# Reshaping a minibinder for a DUF3077 protein, one swap at a time

Our target was a DUF3077 domain-containing protein from Burkholderiaceae.

Target sequence: MSKEILDSDGLPGHDYFLDAVNHIDDAVANNTIAAGAAKGLVYSLVETLGSMVGDPDLPSHLKSGYMGALDLAVELEAKLSKLR

Starting binder sequence: SEKAKRKIIEDLKEIEKLGLELAKVDSPDEKKKLLYRIYFHHAQILGLLEFLDIKQLKEIRKETKKVRSKVVDEPRRLLQQIIEIIDIAIKEMS

The two are predicted to dock like this:
């Protein structure tokens, strides 16, 4: 049974979350996904990333990476909110 | 693509496993670790949905509903979000 790559604290790294945000951003830019679905995807990512970043017990070595992914997701969410 | 679909199915199986374990543990630290691993698999699914056609989206919706029926609380809510996103995507493609 395979396991995801976890850091020393048993938590996943930020790269996988950043990859997801970048995939959605690319799909929006290339018109391979419609706006309604894209808004839903980004909302879910902002919600989960926000939960981890807002956790006062999140190890400090993970915080900057998760914050970076969250910032990008929030930026994408704002961009999508301007589309009809 | 069939590769993206298979990867999503693998992620759903992991969410089921982690979600069932999450319901059994009492330690707040262990609950957090399980939950963040569920967030990881959830994020992978979200990033892969763009690669699916309508047939594959319908298949993933069915598999997601199966896992949703087995889990409770936050894992269940996350799976419901996936189902809602898929429904929107299918409607927009129709």
């Amino acid at each position: 049974m395979s396991k995801e790559i976890l850091d020393s604290d048993g938590l996943p790294g930020h790269d996988y979350f950043l990859d997801a945000v970048n995939h959605i951003d690319d799909a929006v830019a290339n018109n391979t996904i419609a706006a309604g679905a894209a808004k839903g995807l980004v909302y879910s990512l902002v919600e989960t990333l926000g939960s981890m970043v807002g956790d006062p017990d999140l190890p400090s070595h993970l915080k900057s990476g998760y914050m970076g992914a969250l910032d990008l997701a929030v930026e994408l969410e704002a961009k999508l909110s301007k589309l009809r | 693509s069939e590769k993206a679909k298979r990867k999503i199915i693998e992620d759903l199986k992991e969410i089921e496993k982690l979600g069932l374990e999450l319901a059994k543990v009492d330690s707040p630290d262990e609950k957090k670790k399980l939950l963040y691993r569920i967030y990881f698999h959830h994020a992978q699914i979200l990033g892969l949905l763009e690669f699916l056609d309508i047939k594959q989206l319908k298949e993933i919706r069915k598999e997601t509903k199966k896992v949703r029926s087995k889990v409770v609380d936050e894992p269940r809510r996350l799976l419901q979000q996936i189902i809602e996103i898929i429904d929107i995507a299918i409607k927009e493609m129709s």

Every structure and binding outcome here was predicted by computer, not measured.

## 1. L46R

Let's begin in the binder's second helix, with L46R. The original leucine rested against the target's L41, S44 and L45.

The swap was predicted to destabilize the complex severely, and no reliable bound arrangement emerged. Most likely, this largely hydrophobic patch could not accommodate a long, charged side chain. The starting design remained our baseline.

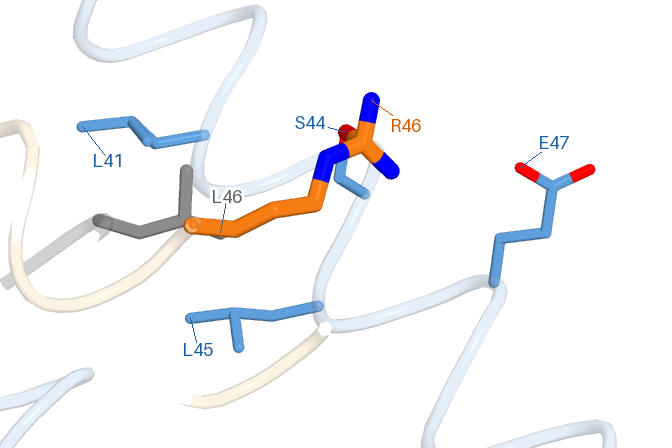
Binder swap L46R, with the old side chain in gray, the new one in orange, and target residues L41, S44, L45 and E47 in blue. Here and below, any dashes link polar atoms that lie close in one sampled model; the description keeps to bonds found in a majority of the models.

## 2. A89L

Over in helix 4, A89L enlarged a binder alanine that only grazed the target's A37.

This was a large loss for predicted binding, and the baseline stood. The variant could not be placed on the target with confidence, so we had no contacts to explain why. Perhaps leucine's branched shape fitted poorly here.

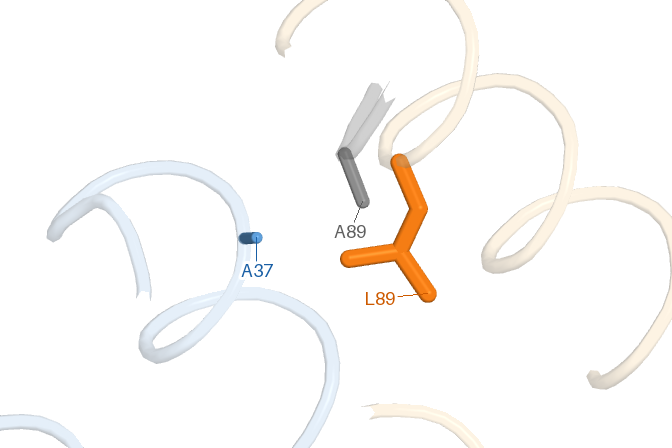
Binder swap A89L beside target residue A37.

## 3. L46T

Back at binder position 46, L46T put a small, polar threonine where leucine had met the target's L41, S44 and L45.

The binder was now expected to bind less readily, so leucine stayed. Of those three target residues, threonine reached only L41, although the binder's H42 picked up S44. Taken with the arginine variant, this suggested that the patch needed a hydrophobic side chain long enough to span it.

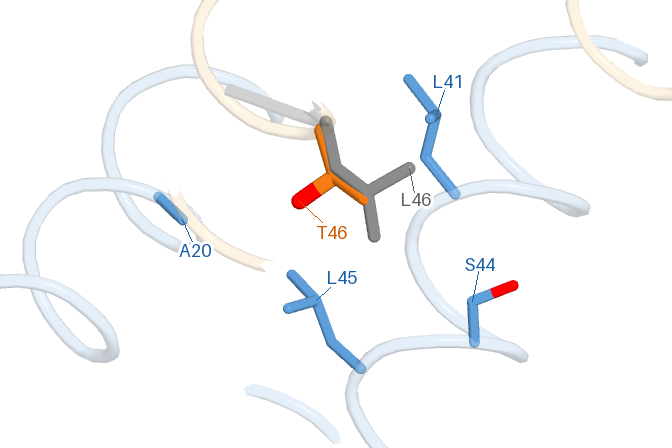
Binder swap L46T with target residues A20, L41, S44 and L45.

## 4. G47V

One step along helix 2, G47V added a side chain where the binder's glycine lightly brushed the target's A20 and H23.

This variant lost a great deal of predicted affinity and was dropped. It gave no trustworthy model of the complex. Glycine lets helices approach closely, and valine probably took up room that the target's helix needed.

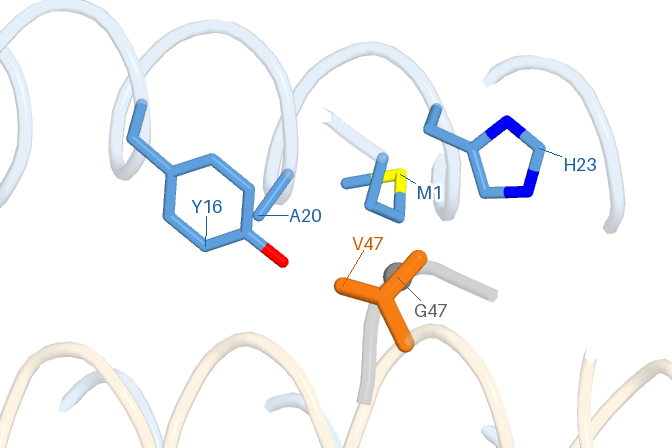
Binder swap G47V with target residues M1, Y16, A20 and H23.

## 5. E14M

Now to helix 1, and E14M. The binder's glutamate lay close to the target's E4, putting two negative charges side by side.

The swap stabilized the modelled complex, and this variant became the baseline. Methionine made hardly any contact with the target's E4, so the benefit probably came from relieving repulsion. Notice that a swap could help while adding almost no packing.

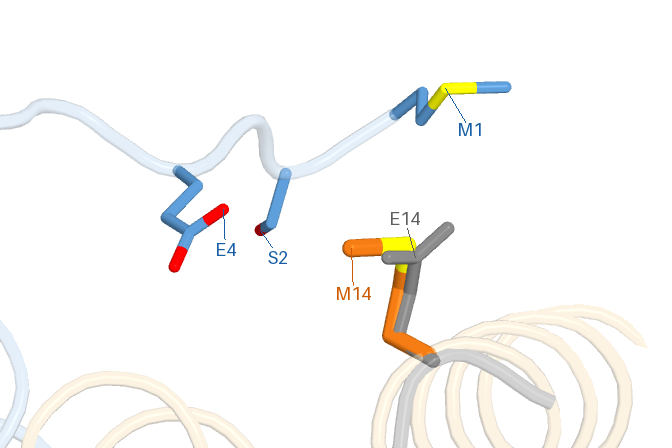
Binder swap E14M near target residues M1, S2 and E4.

## 6. Y39L

Y39L removed an aromatic ring from helix 2, where the binder's tyrosine lay against the target's F17, T48 and M52.

For computed binding, it was a heavy loss, and tyrosine was retained. No dependable binding arrangement was found. Leucine is hydrophobic too, but it presumably lacked the reach and flat face to bridge those residues.

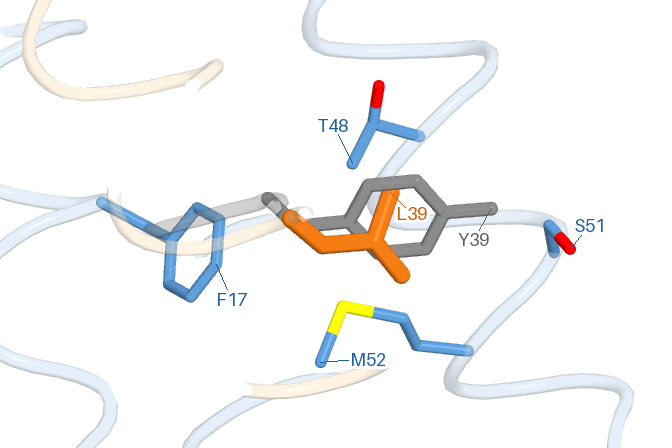
Binder swap Y39L with target residues F17, T48, S51 and M52.

## 7. E50V

Farther along that helix came E50V. The binder's glutamate touched the target's A27 and hydrogen-bonded to its T32.

With valine, the binder was predicted to bind far more readily, and E50V joined E14M in the baseline. Valine nestled among the target's H23, I24, A27 and I33, while the binder's F51 also settled against that histidine. A compact hydrophobic group apparently suited this mostly nonpolar surface well enough to outweigh the lost hydrogen bond.

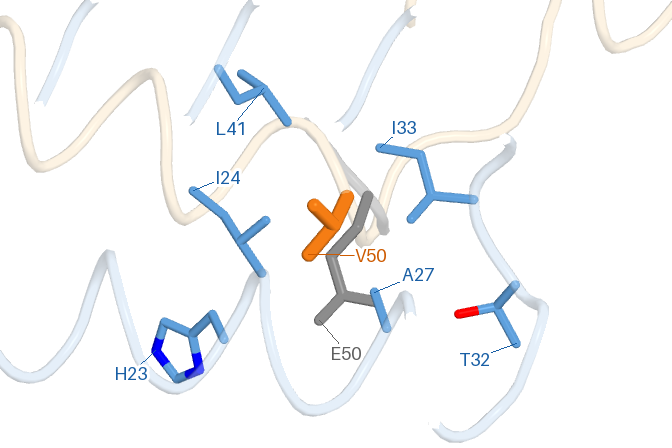
Binder swap E50V among target residues H23, I24, A27, T32, I33 and L41.

## 8. E10S

E10S shortened a glutamate in the binder's first helix that leaned on the target's M1 and hydrogen-bonded to its backbone.

The variant kept about the same predicted affinity and was not carried forward. Serine touched the target's M1 and S2, bonding to the backbone of S2 instead. One backbone hydrogen bond seemed about as useful as the other.

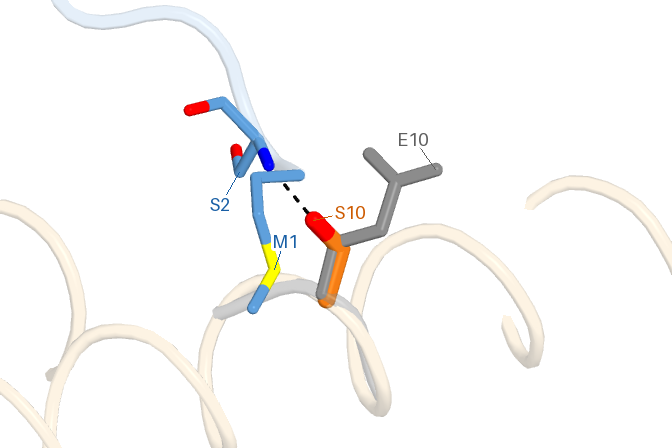
Binder swap E10S beside target residues M1 and S2.

## 9. K33R

K33R exchanged one positive side chain for another in helix 2. The binder's lysine hydrogen-bonded to the backbone of the target's D9 and lay against its L11.

The computed stability of the complex was essentially unchanged, so lysine stayed. Arginine gave up the hydrogen bond and touched the target's G10 as well as L11, apparently an even trade along this loop.

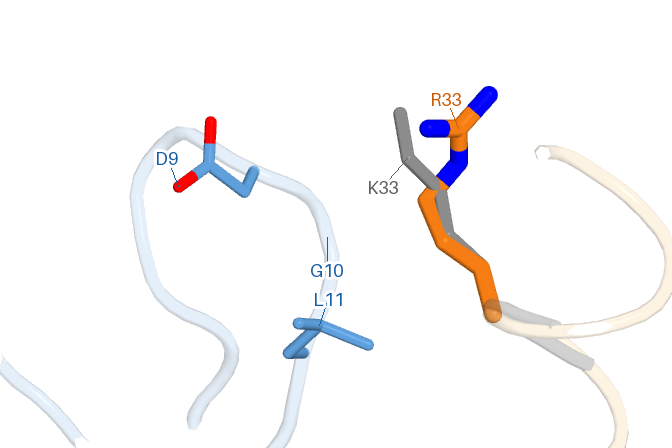
Binder swap K33R with target residues D9, G10 and L11.

## 10. Y39H

Y39H brought us back to the binder tyrosine that covered the target's F17, T48 and M52, this time with a smaller, more polar ring.

The swap was a loss for predicted binding, and the baseline held. Histidine still touched the target's T48 and M52, and even hydrogen-bonded to T48, but it missed F17. The binder's F40 also lost contact with that phenylalanine, and its Y36 stopped packing against the target's D55. Together with leucine, this pointed to a need for a large aromatic ring.

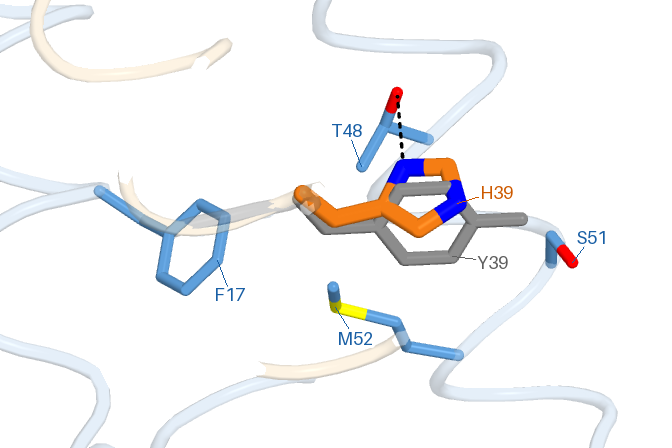
Binder swap Y39H with target residues F17, T48, S51 and M52.

## 11. I88W

In helix 4, I88W put tryptophan where the binder's isoleucine sat over the target's G36 and A37.

In the prediction, the binder now engaged the target less readily, so isoleucine remained. Tryptophan touched those same residues and found no new partner. Such small target residues let a helix come close, and the extra bulk may have been awkward to accommodate.

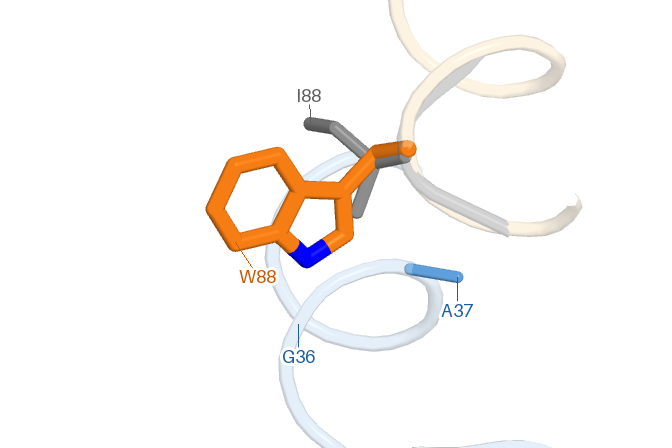
Binder swap I88W beside target residues G36 and A37.

## 12. L78W

Earlier in the same helix, L78W replaced a binder leucine that only skimmed the target's T48.

This variant lost computed affinity and was set aside. Tryptophan made no consistent contact with the target. Elsewhere, binder Y36 reached target Y66 and binder H42 hydrogen-bonded to target S44, while binder F40 lost target F17. The large ring may have acted indirectly, by shifting how the binder's helices sat.

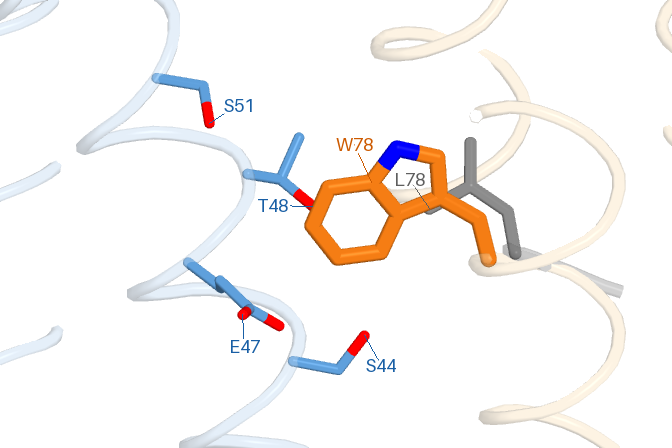
Binder swap L78W with target residues S44, E47, T48 and S51.

## 13. F40A

F40A cut a helix 2 phenylalanine back to a methyl group. That binder ring had contacted the target's E4, P12, Y16 and F17.

The swap was predicted to stabilize the complex, and it entered the baseline alongside E14M and E50V. Alanine still touched the target's P12, Y16 and F17. Binder Y36 traded its packing against target D55 for P12, and binder E10 gained a hydrogen bond to target S2. The ring had plausibly been too large for the space, and removing it let its neighbors settle.

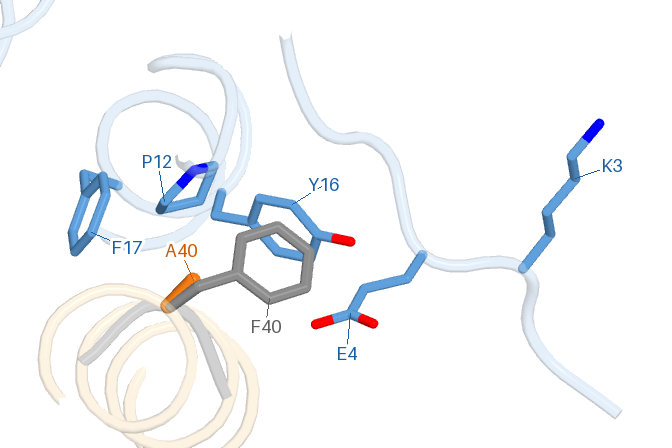
Binder swap F40A with target residues K3, E4, P12, Y16 and F17.

## 14. A89K

With A89K, we returned to the binder alanine in helix 4 that just reached the target's A37.

The swap was roughly neutral for predicted binding, and alanine stayed. Lysine lay against the target's I33 and A37, while the binder's V50 lost that I33 contact, perhaps cancelling any benefit. So size alone could not explain the leucine result. A flexible, unbranched chain may have fitted more easily, though the baseline had also changed in between.

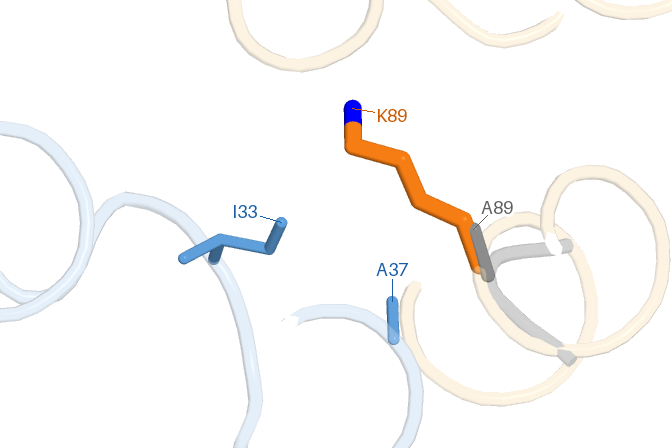
Binder swap A89K beside target residues I33 and A37.

## 15. H41N

H41N changed a histidine in the binder's second helix that both pressed against the target's E4 and hydrogen-bonded to it.

The binder was expected to bind much as before, and the baseline did not move. Asparagine kept the hydrogen bond without the packing, while binder E10 exchanged a hydrogen bond to target S2 for a packing contact. The histidine ring itself seemed dispensable.

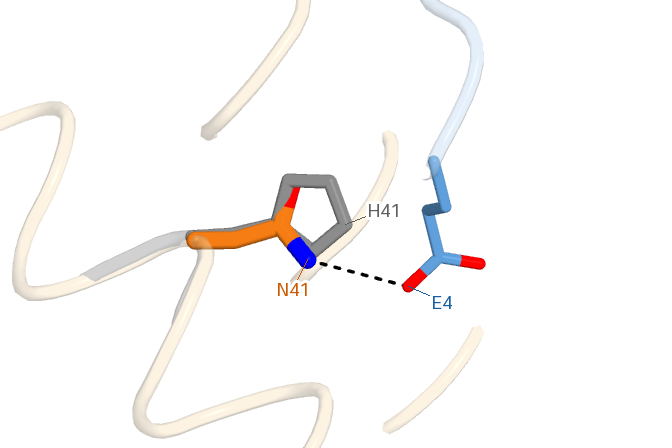
Binder swap H41N beside target residue E4.

## 16. Q81Y

Q81Y placed an aromatic ring in helix 4, where the binder's glutamine hydrogen-bonded to the target's S44 and E47.

The variant roughly held its modelled affinity, so glutamine was kept. Tyrosine lay across the target's G40, Y43 and S44, and the binder's H42 took up a hydrogen bond to that serine. The new contacts appeared to repay the lost ones and little more.

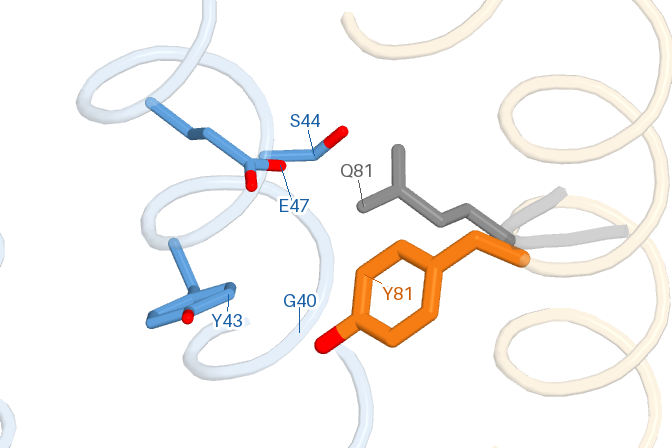
Binder swap Q81Y with target residues G40, Y43, S44 and E47.

## 17. H41K

H41K put a positive charge in place of the binder histidine that touched and hydrogen-bonded to the target's E4.

Predicted stability stayed about where it was, and so histidine remained. Lysine rested against the target's E4 without forming a salt bridge, and binder E10 lost its bond to the backbone of target S2. As with asparagine, the position looked tolerant, and an opposite charge nearby brought no automatic reward.

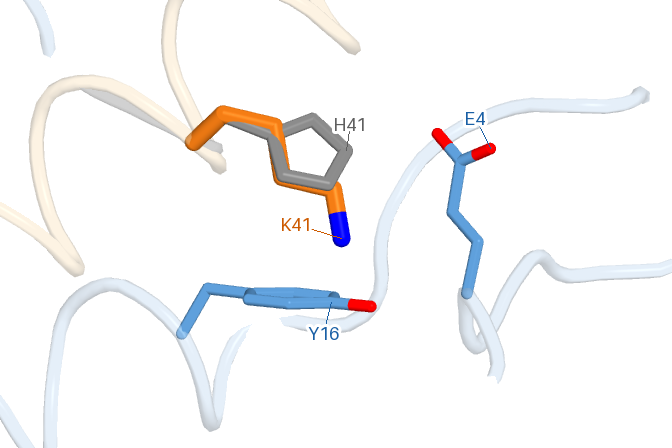
Binder swap H41K with target residues E4 and Y16.

## 18. L49W

L49W enlarged a leucine in the binder's second helix that made only glancing contact with the target's L41.

This was about neutral for computed binding and was not kept. Tryptophan did pack against the target's L41, and binder I85 reached target A37. But binder V50 lost target I33, and binder E10 lost both its packing with target M1 and its backbone bond to target S2. The gains and losses probably balanced.

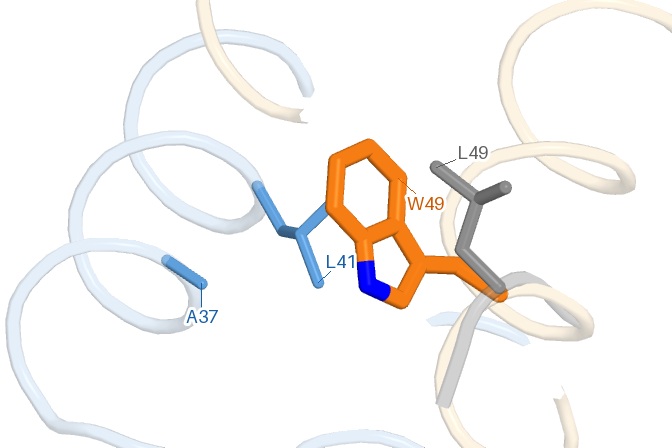
Binder swap L49W with target residues A37 and L41.

## 19. K7H

K7H replaced a lysine in the binder's first helix that had no persistent contact with the target.

The binder was predicted to bind about as readily as before, leaving the baseline in place. Histidine found no lasting partner either, presumably because this position lay outside the working interface.

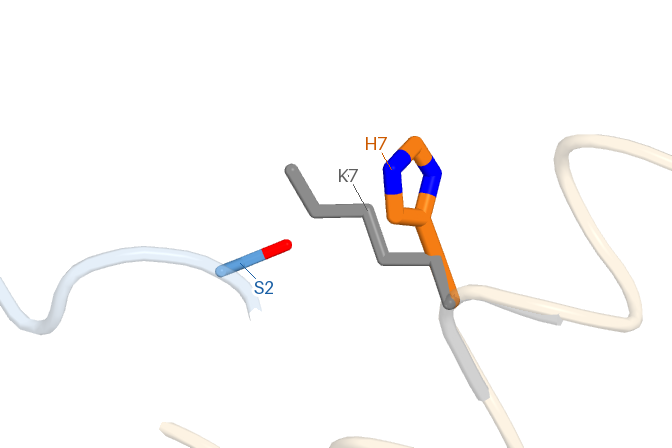
Binder swap K7H with target residue S2.

## The best design and what the predictions favored

The best design carried E14M, E50V and F40A, and its predicted binding was far better than that of the starting binder.

Final binder sequence: SEKAKRKIIEDLKMIEKLGLELAKVDSPDEKKKLLYRIYAHHAQILGLLVFLDIKQLKEIRKETKKVRSKVVDEPRRLLQQIIEIIDIAIKEMS

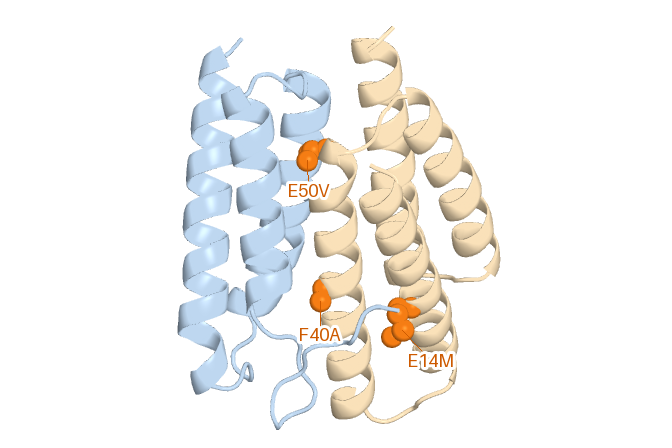
The whole final complex, with the target in pale blue, the binder in pale orange, and the side chains that differ from the start as orange spheres.

So what did this target want? Binder helix 2 carried most of the interface. There the predictions favored a large aromatic ring at 39, for the target's F17, T48 and M52, and a leucine-sized hydrophobic group at 46, for its L41, S44 and L45. At binder position 50 they favored a compact nonpolar residue facing the target's H23, I24, A27 and I33. Between these anchors, small residues did better, with alanine at 40 and glycine at 47.

Binder helix 4 supplied a second strip, with I85 and I88 covering the target's G36, A37, G40 and L41. Polar contacts lined the edges. The binder's K32 paired with the target's D55 and D57, its R37 with target E4, and its R77 with target E47, while binder Y36 and E92 added packing and hydrogen bonds. Of these, only I88 was varied, so the others' individual worth remained untested. Near the target's E4, the predictions preferred uncharged methionine to glutamate at binder position 14, while binder positions 7, 10, 33, 41, 49 and 81 tolerated the swaps tried without benefiting.

As for what to avoid in the binder, the predictions argued against charged or small polar residues at 46, smaller side chains at 39, and acids at 14 and 50. They also disfavored leucine at 89 and extra bulk at 40, 47, 78 and 88.